Client: The target is a general stress protein from Pseudomonadota, possibly a single domain of it: MGNTSKAKEQPEQQLFEQLERVRAGMMGIEGSHSHMQPMSHIADTDDGPRLWFFTSRSGDLFREMGGGAHAHFCIMGRDQDYHACLMGHLSENRDPAKIDEYWSDIVASWFKGKDDPDMALLQFDMLDAAIWASTKNPIRFAWEVQTSKNSDKEPDVGARAHVDFTQPKGSPGREEADKRH

The starting antibody Fv, numbered sequentially along each chain, is: VH: QVQLVQSGGEVKKPGASVKVSCKASGYASKLENASWVRQAPGQGLEWMGWINVLIRYIKYAQKVQGRVSMTIDTHTSTANMELRSLRSDDTAVYYCAKKGTSREKPPNEAREEVWGQGTTVTVSS VL: DVVMTQSPLSLPVTLGQPASISCRSSQSLLDFYGKNYLSWFQQRPGQSPRRLIYKNKLRDSGVPDRFSGSGSGTDFTLKISRVEAEDVGVYYCMQTREYPRTFGGGTKVEIK

Here is the predicted structure of the unmutated complex.
């Protein structure tokens, strides 16, 4: 299934596949005067619609977040053919079991251990996302551009999707499940 | 304490289909993800695929791709796995399993993976 | 597909003694962050599998601390510090780094 078709038919799955591929995105607190900053996210497809971040308590993001805040987290795919802007609620998670689950060698290189008083684990609960996907196929890209010059329609080289994690959805039907293959 | 109870064993002919169900029951039972694993007689474990409806994420093993469908009905807390175009080498015990998610667990608890009792499917001519 | 190779195939053990089971993957299970995506399962005779360890080092809820995982990359070990009678069964490793997820062939633990 192509990148634009996946965005139309399986946008949630594509989002999590992309979140697993890219290492970081840009985080910004809603209403903040500060610029967005890079943050290394942890995605877990065995969990719900959320991301996890380790950060410094002495950093600007942690101070601006306060006790919790709405935030945007934006990613770009490695091939520049996928962009997503997630809206969510950012808060601290102090649960030692969650810290243990997401602790890693990379995190250990930045902090003095799980007990480091400057370390915080943040939980980003996804609300929704806007998605833009484009074709990776240079032949199709060239063909779509050429055919749009000869007609009134725009080139079919991209797709836009919106996903909403706040509303319950049933399992995909057999037809939907077959399309995801 | 969540329990997974699977449907009863079945005997099928080659070319038929089978549907194995897996129902979550017990305290605070929600079924929002399920993995399916099978074990042929005298053999090891084989991962077949899994589904997570919270993020609408589904993956199937290549070996069964195109023949398998996995669904969860969150209203009845029931997962279903359908395997079509059965062959004799599909004879196995089929297990479902669920992983605890952050939404399902109180804080300060480790993750838990719960398994069903297994469903024997025999495919013979 | 990632191939998982377990050794030994059969492991006779003495009650109260340590035991170790080896698992090797055909490619690294280490992600960029230094996490290893390897799980260990126990299947007692006539029972369903039970997860013991995930992400190489994290014990599932209710799993005794005599079970531990070690290793990294392509070489992993499940250790039982003091074998108990209830530890009889077949043990499987499984990689969760790539799709499809794949199990090792199993190691049968028996009391001598």
């Amino acid at each position: 299934m192509g990148n634009t078709s996946k965005a139309k038919e399986q946008p949630e799955q594509q989002l999590f596949e992309q979140l697993e591929r890219v290492r970081a995105g840009m985080m910004g607190i809603e209403g903040s005067h500060s610029h967005m900053q890079p943050m290394s996210h942890i995605a877990d497809t065995d969990d719900g619609p959320r991301l996890w971040f380790f950060t410094s308590r002495s950093g600007d993001l942690f101070r601006e977040m306060g006790g919790g805040a709405h935030a945007h987290f934006c990613i770009m795919g490695r091939d520049q053919d996928y962009h997503a802007c997630l809206m969510g609620h950012l808060s601290e998670n102090r649960d030692p079991a969650k810290i243990d689950e997401y602790w890693s060698d990379i995190v250990a290189s930045w902090f003095k251990g799980k007990d480091d008083p400057d370390m915080a684990l943040l939980q980003f609960d996804m609300l929704d996302a806007a998605i833009w996907a484009s074709t990776k196929n240079p032949i199709r890209f060239a063909w779509e551009v050429q055919t749009s010059k000869n007609s009134d329609k725009e080139p079919d080289v991209g797709a836009r999707a919106h996903v909403d994690f706040t509303q319950p959805k049933g399992s995909p039907g057999r037809e939907e499940a077959d399309k995801r293959h | 304490q969540v329990q997974l109870v699977q449907s009863g064993g079945e005997v099928k002919k080659p070319g038929a289909s089978v549907k194995v169900s897996c129902k979550a029951s017990g305290y605070a039972s929600k079924l929002e993800n399920a993995s399916w694993v099978r074990q042929a007689p005298g053999q090891g474990l084989e991962w077949m695929g899994w589904i997570n409806v919270l993020i609408r994420y589904i993956k199937y093993a290549q070996k069964v791709q195109g023949r398998v469908s996995m669904t969860i009905d969150t209203h009845t807390s029931t997962a279903n796995m359908e395997l079509r175009s059965l062959r004799s080498d599909d004879t196995a015990v089929y297990y479902c399993a669920k992983k605890g998610t952050s939404r399902e667990k109180p804080p300060n608890e480790a993750r838990e993976e719960v398994w069903g009792q297994g469903t024997t499917v025999t495919v013979s001519s | 597909d990632v191939v998982m190779t377990q050794s030994p195939l059969s492991l006779p053990v003495t009650l109260g003694q340590p035991a170790s089971i080896s698992c090797r993957s055909s490619q690294s299970l280490l992600d960029f962050y230094g996490k290893n995506y390897l799980s260990w399962f126990q299947q007692r005779p006539g029972q369903s599998p039970r997860r013991l360890i995930y992400k190489n080092k994290l014990r599932d809820s209710g799993v005794p601390d005599r079970f531990s995982g070690s290793g990294s990359g392509t070489d992993f070990t499940l250790k039982i510090s003091r074998v108990e009678a209830e530890d009889v069964g077949v043990y499987y490793c499984m990689q969760t780094r790539e799709y499809p997820r794949t199990f090792g062939g199993g190691t049968k633990v028996e009391i001598k």

Consultant: All structures and binding effects here are predictions from modelled interfaces, not measurements.

Client: What happens with aspartate in place of heavy-chain Asn52 and leucine in place of heavy-chain Ile55?

Consultant: In CDR-H2, Asn52 hydrogen-bonds to the backbone of target Thr45 and Asp47, while Ile55 rests against target Phe16, Thr45, Gly48 and Pro49. Predicted affinity falls sharply. No reliable pose emerges, but aspartate plausibly suits this acidic loop poorly.

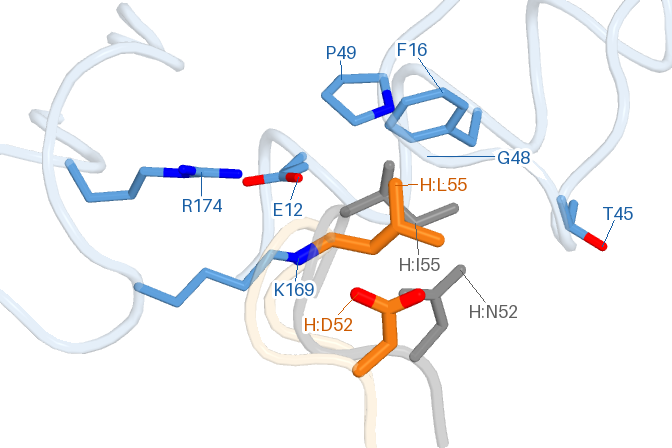
Heavy-chain Asp52 and Leu55 near target Phe16, Thr45 and Pro49, with old side chains gray, new ones orange and target residues blue. Throughout, dashed lines are the polar contacts of just the one model drawn; a bond that most other predictions lack is treated as absent in the text.

Client: And arginine in place of heavy-chain Tyr57, with isoleucine in place of light-chain Lys35?

Consultant: Tyr57 lies against target Gln13, Phe16, Glu17 and Thr45; Lys35 bonds to the backbone of target Glu101 and Trp103. The result is a poorer predicted binder. Arginine pairs with target Glu20, which apparently cannot make up for losing part of the ring's contact and the backbone bonds from Lys35 and heavy-chain Asn52.

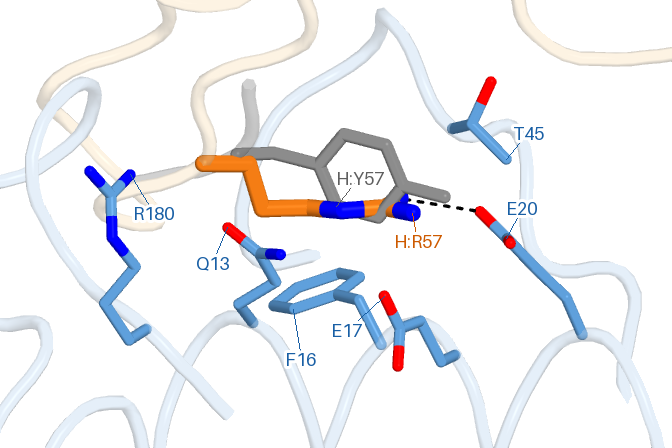
Heavy-chain Arg57 near target Gln13, Phe16 and Glu20.

Client: Suppose aspartate in place of heavy-chain Asn52 comes with phenylalanine in place of light-chain Arg101?

Consultant: Asn52 holds the target backbone, whereas Arg101 has no stable contact. This scores far below the reference, again without a dependable pose. Suspicion falls on the recurring aspartate, which lacks asparagine's side-chain hydrogen-bond donor.

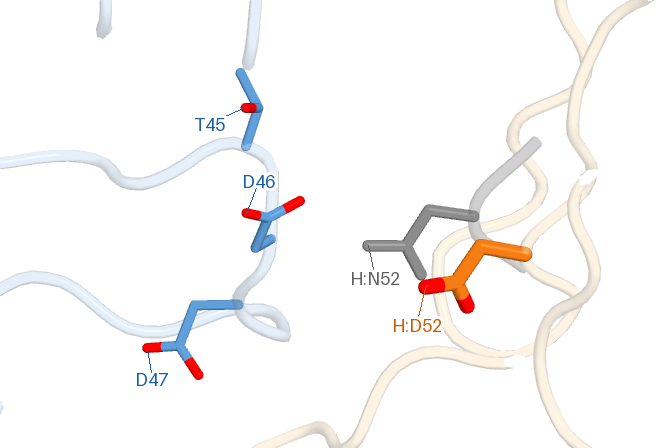
Heavy-chain Asp52 beside target Thr45, Asp46 and Asp47.

Client: What about valine in place of both heavy-chain Arg56 and light-chain Leu58?

Consultant: Arg56 touches target Glu12 and Lys169, and Leu58 touches target Glu101. The predicted loss is large. Valine may be too short at either site, but no trustworthy pose is available to tell.

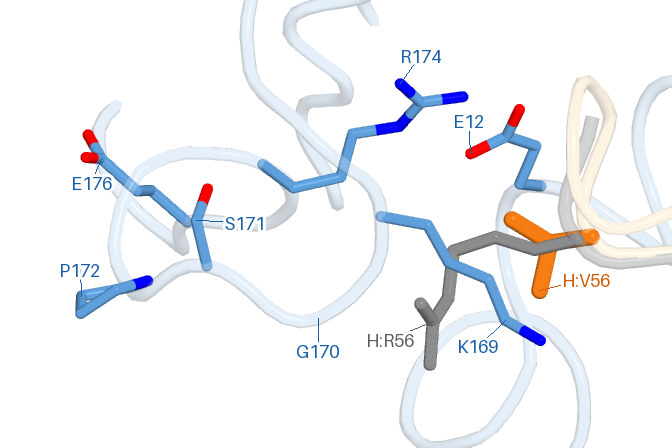
Heavy-chain Val56 near target Glu12 and Lys169.

Client: How about leucine in place of heavy-chain Asn52 and lysine in place of heavy-chain Ser102?

Consultant: Both original residues bond to target Asp47, and Ser102, in CDR-H3, also bonds to target Lys98. The pair is predicted to be very harmful. Leucine merely touches target Thr45 and lysine finds no lasting partner, so the lost hydrogen bonds probably matter.

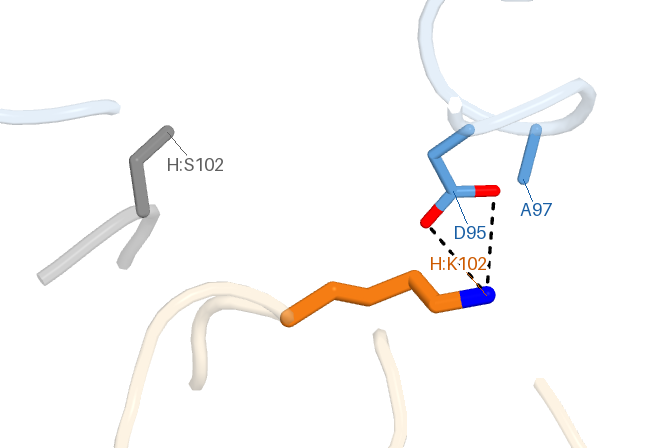
Heavy-chain Lys102 with target Asp95 and Ala97, the old binder laid onto the new pose.

Client: And glycine in place of heavy-chain Asn108, plus asparagine in place of light-chain Tyr54?

Consultant: Asn108 bonds through its backbone to target Asp95, and framework Tyr54 grazes target Glu101. Predicted affinity rises, making this the reference. Glycine keeps the bond, while light-chain Asn54 makes no steady contact. Glycine may let the loop settle more easily, though the contacts don't explain the gain.

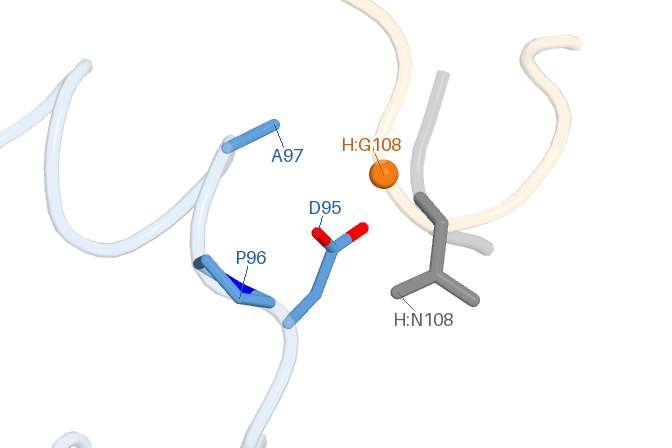
Heavy-chain Gly108 beside target Asp95, Pro96 and Ala97.

Client: What does tyrosine in place of heavy-chain Val53 do, with arginine in place of heavy-chain Gly108?

Consultant: Val53 has no firm contact in this reference; Gly108 bonds to target Asp95. The variant is a poorer predicted binder. Tyrosine reaches the backbone of target Lys169, but the Asp95 bond goes, as do heavy-chain Arg111's salt bridges to target Asp44 and Glu101. Bulk at 108 may displace CDR-H3.

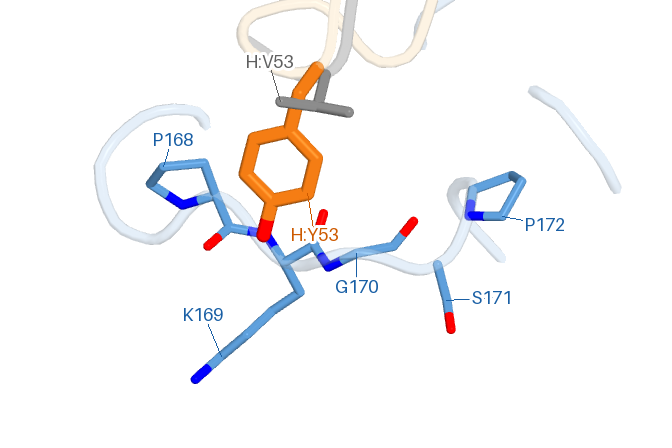
Heavy-chain Tyr53 near target Lys169, Gly170 and Ser171.

Client: And arginine in place of heavy-chain Lys99, with leucine in place of heavy-chain Gly108?

Consultant: Lys99 sits against target Asp46, and Gly108 holds target Asp95. Predicted affinity falls steeply. Despite a new salt bridge to Asp46, the Asp95 bond and heavy-chain Arg111's bridge to target Asp44 disappear, again suggesting little room at 108.

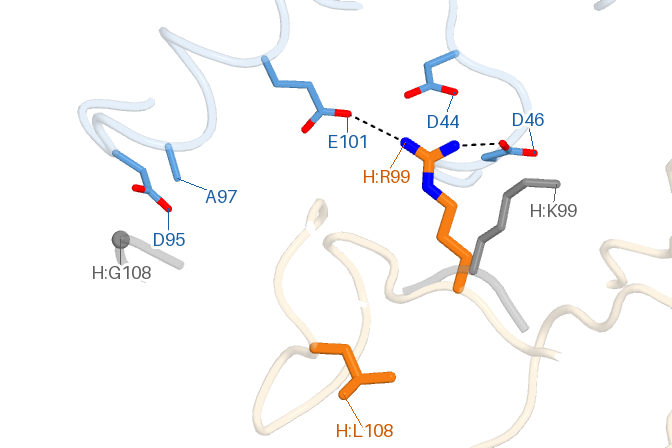
Heavy-chain Arg99 and Leu108 with target Asp46 and Asp95.

Client: What follows from methionine in place of heavy-chain Ile51 and serine in place of heavy-chain Ile55?

Consultant: Ile51 has no regular partner; Ile55 covers target Phe16, Thr45 and Pro49. A large predicted loss follows. Methionine reaches target Gly170 and serine still touches Phe16 and Pro49, but heavy-chain Asn52 loses both backbone bonds. Isoleucine's shape may keep CDR-H2 seated.

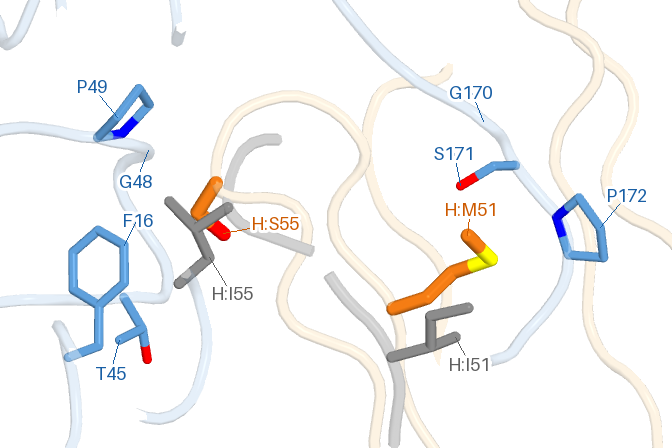
Heavy-chain Met51 and Ser55 near target Phe16, Pro49 and Gly170.

Client: How does asparagine in place of heavy-chain Tyr57 fare, with serine in place of heavy-chain Arg103?

Consultant: Tyr57 spans the target helix around Phe16, while Arg103 sits near the like-charged target Arg50. It scores below the reference. Serine removes that repulsion, but asparagine retains only target Gln13, likely surrendering too much surface.

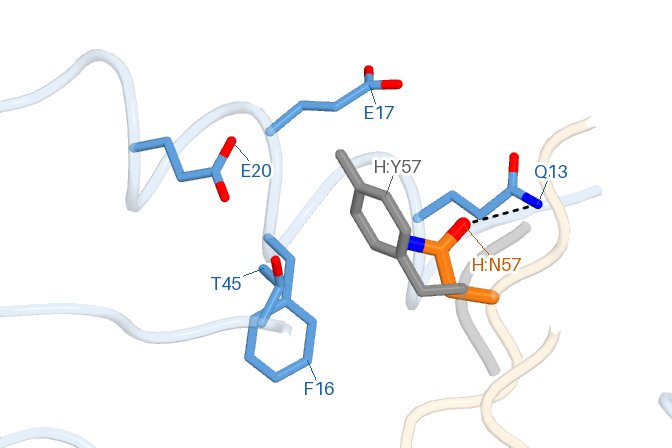
Heavy-chain Asn57 near target Gln13, Phe16 and Glu17.

Client: What about phenylalanine in place of light-chain Tyr33 and arginine in place of light-chain Tyr37?

Consultant: In CDR-L1, Tyr33 bonds to the backbone of target Arg23, His41, Asp105 and Ile106; Tyr37 has no persistent contact. This is a better predicted binder and becomes the reference. Phenylalanine nestles against target Glu20, His41, Ile42 and Ala43, its backbone bonding to target Ser104. Dropping the hydroxyl may allow a snugger fit, though Arg37 could help without touching the target.

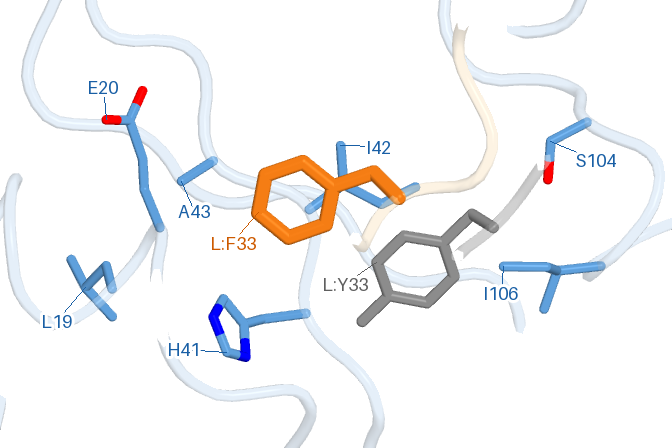
Light-chain Phe33 among target Glu20, His41, Ile42 and Ala43.

Client: And isoleucine in place of heavy-chain Tyr57, with leucine in place of heavy-chain Arg111?

Consultant: Tyr57 covers the Phe16 patch of the target, and Arg111 bridges to target Asp44, Asp47 and Glu101. The mutations are predicted to be harmful. Isoleucine keeps Phe16 but gives up target Glu17 and Thr45, and leucine cannot pair with acids. Either could be responsible.

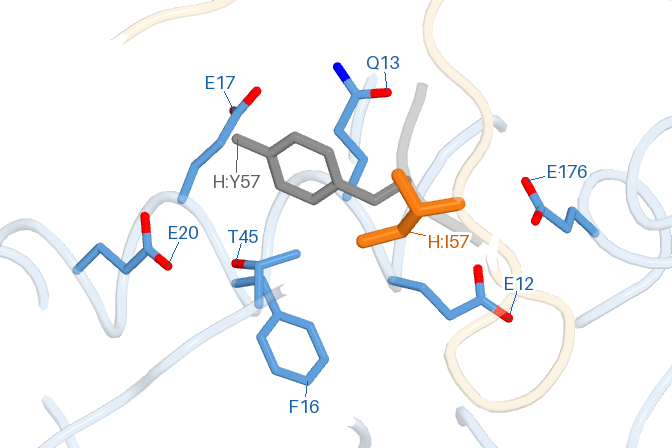
Heavy-chain Ile57 near target Glu12, Gln13 and Phe16.

Client: What of methionine in place of heavy-chain Leu31 and tyrosine in place of light-chain Asn54?

Consultant: Neither residue steadily touches the target. Predicted affinity barely moves. Methionine stays out of contact and the restored tyrosine brushes target Glu101, hinting that heavy-chain Gly108 mattered more in their shared round.

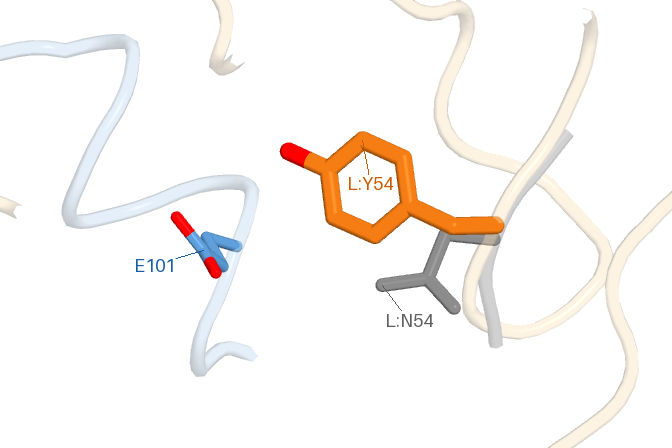
Light-chain Tyr54 near target Glu101.

Client: And histidine in place of heavy-chain Ser102, with arginine in place of light-chain Phe32?

Consultant: Ser102 now bonds to target Asp47 and Arg50; Phe32 leans on target Arg21 and Arg23. The pair scores level with the reference. Histidine adds contacts with target Trp52 and Tyr102, while arginine bonds to Arg21's backbone but approaches the positive target Arg23 and Arg78. Benefits and costs may cancel.

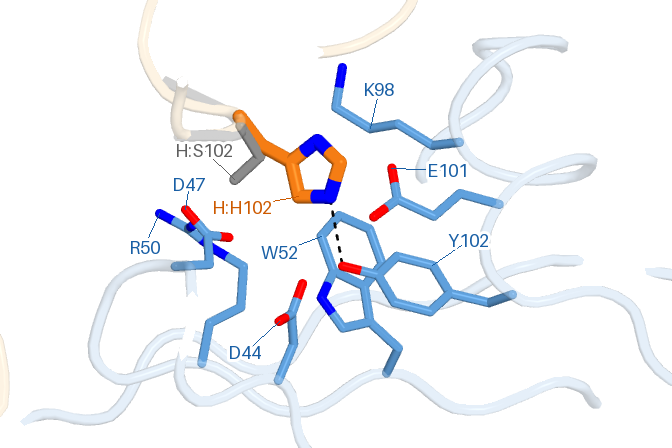
Heavy-chain His102 among target Asp47, Trp52, Lys98 and Tyr102.

Client: What about aspartate in place of heavy-chain Ser102 and isoleucine in place of light-chain Lys35?

Consultant: Ser102 bonds to target Asp47 and Arg50, and Lys35 to the backbone of target Glu101 and Trp103. Together the mutations are predicted to be harmless. Aspartate bridges to target Arg50 and Lys98, perhaps offset by nearby Asp47 and Glu101. Isoleucine only touches target Tyr102, so Lys35's bonds look dispensable here.

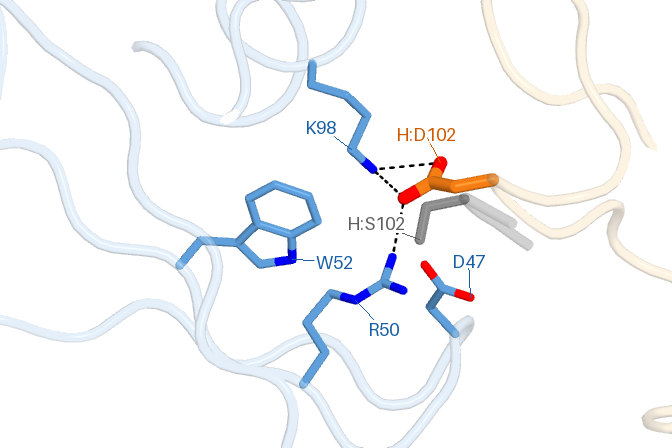
Heavy-chain Asp102 near target Asp47, Arg50 and Lys98.

Client: And serine in place of heavy-chain Ile55, with arginine in place of light-chain Leu58?

Consultant: Ile55 fills the patch by target Phe16 and Pro49, and Leu58 meets target Glu101. This is a far poorer predicted binder, with no credible pose. Lost hydrophobic contact is plausible, but every change at either position has accompanied a large predicted loss, so blame stays unresolved.

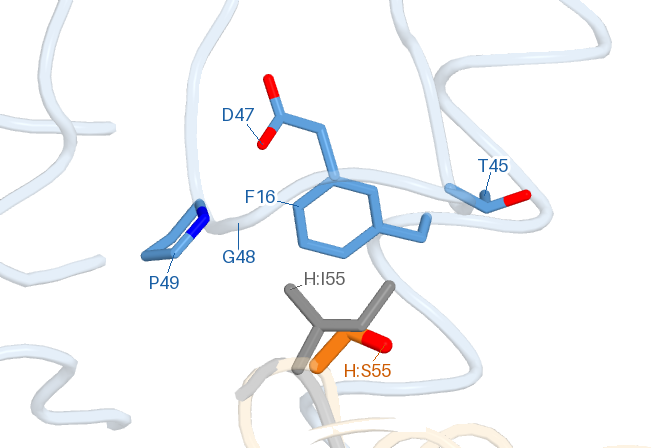
Heavy-chain Ser55 near target Phe16 and Pro49, the variant laid onto the earlier design's pose.

Client: How about histidine in place of heavy-chain Arg111 and leucine in place of light-chain Phe32?

Consultant: Arg111 pairs with the target's acidic cluster, while Phe32 contacts target Arg21 and Arg23. There is no clear predicted gain or loss. Histidine hydrogen-bonds to target Lys98 and Glu101, and light-chain Lys55 picks up target Asp44, possibly compensating. Leucine keeps the ring's partners and adds target Val22.

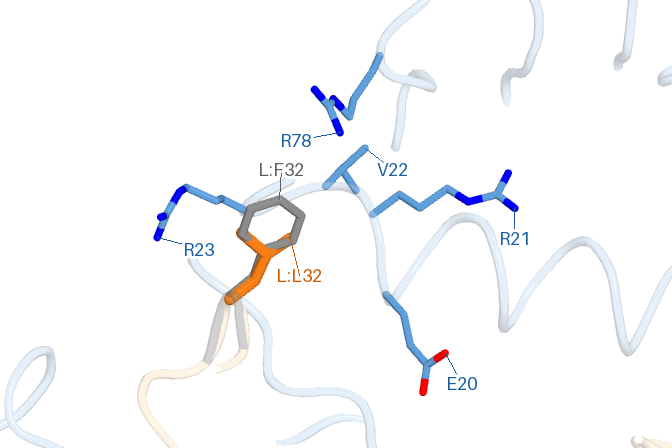
Light-chain Leu32 beside target Arg21, Val22 and Arg23.

Client: Which design comes out best overall?

Consultant: The one carrying heavy-chain Gly108 and light-chain Phe33, Arg37 and Asn54, which scores above the start with a confidently modelled interface: VH: QVQLVQSGGEVKKPGASVKVSCKASGYASKLENASWVRQAPGQGLEWMGWINVLIRYIKYAQKVQGRVSMTIDTHTSTANMELRSLRSDDTAVYYCAKKGTSREKPPGEAREEVWGQGTTVTVSS VL: DVVMTQSPLSLPVTLGQPASISCRSSQSLLDFFGKNRLSWFQQRPGQSPRRLINKNKLRDSGVPDRFSGSGSGTDFTLKISRVEAEDVGVYYCMQTREYPRTFGGGTKVEIK

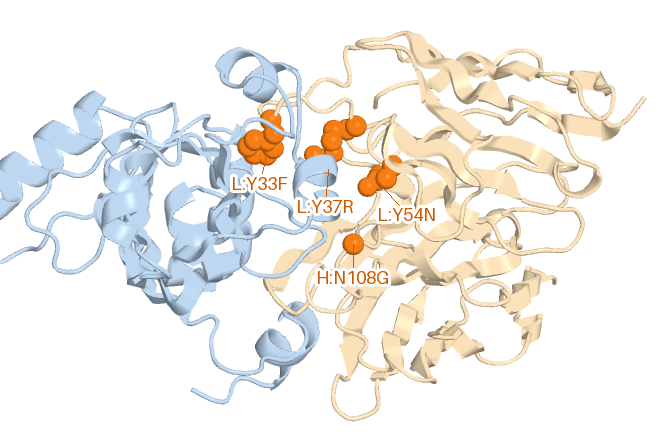
The final complex, target pale blue and binder pale orange, with side chains that differ from the start as orange spheres.

Client: So what does this target want from a binder?

Consultant: Mutations come in pairs, so single-position lessons are inferences. The predictions favor a heavy-chain CDR-H2 that grips target Phe16 and the loop from Thr45 to Pro49, using an amide at 52, isoleucine at 55 and a broad aromatic ring at 57. In CDR-H3, they favor glycine at 108 beside target Asp95 and a polar or positive residue at 111 facing the acids, while 102 accepts serine, histidine or aspartate. On the light chain, they favor phenylalanine at 33 against target His41 to Ala43, with latitude at 32 and 54.

They disfavor aspartate or leucine at heavy-chain 52, bulk at heavy-chain 108, and trading established contacts for a lone salt bridge. Heavy-chain Arg56 and light-chain Leu58 look safest left alone.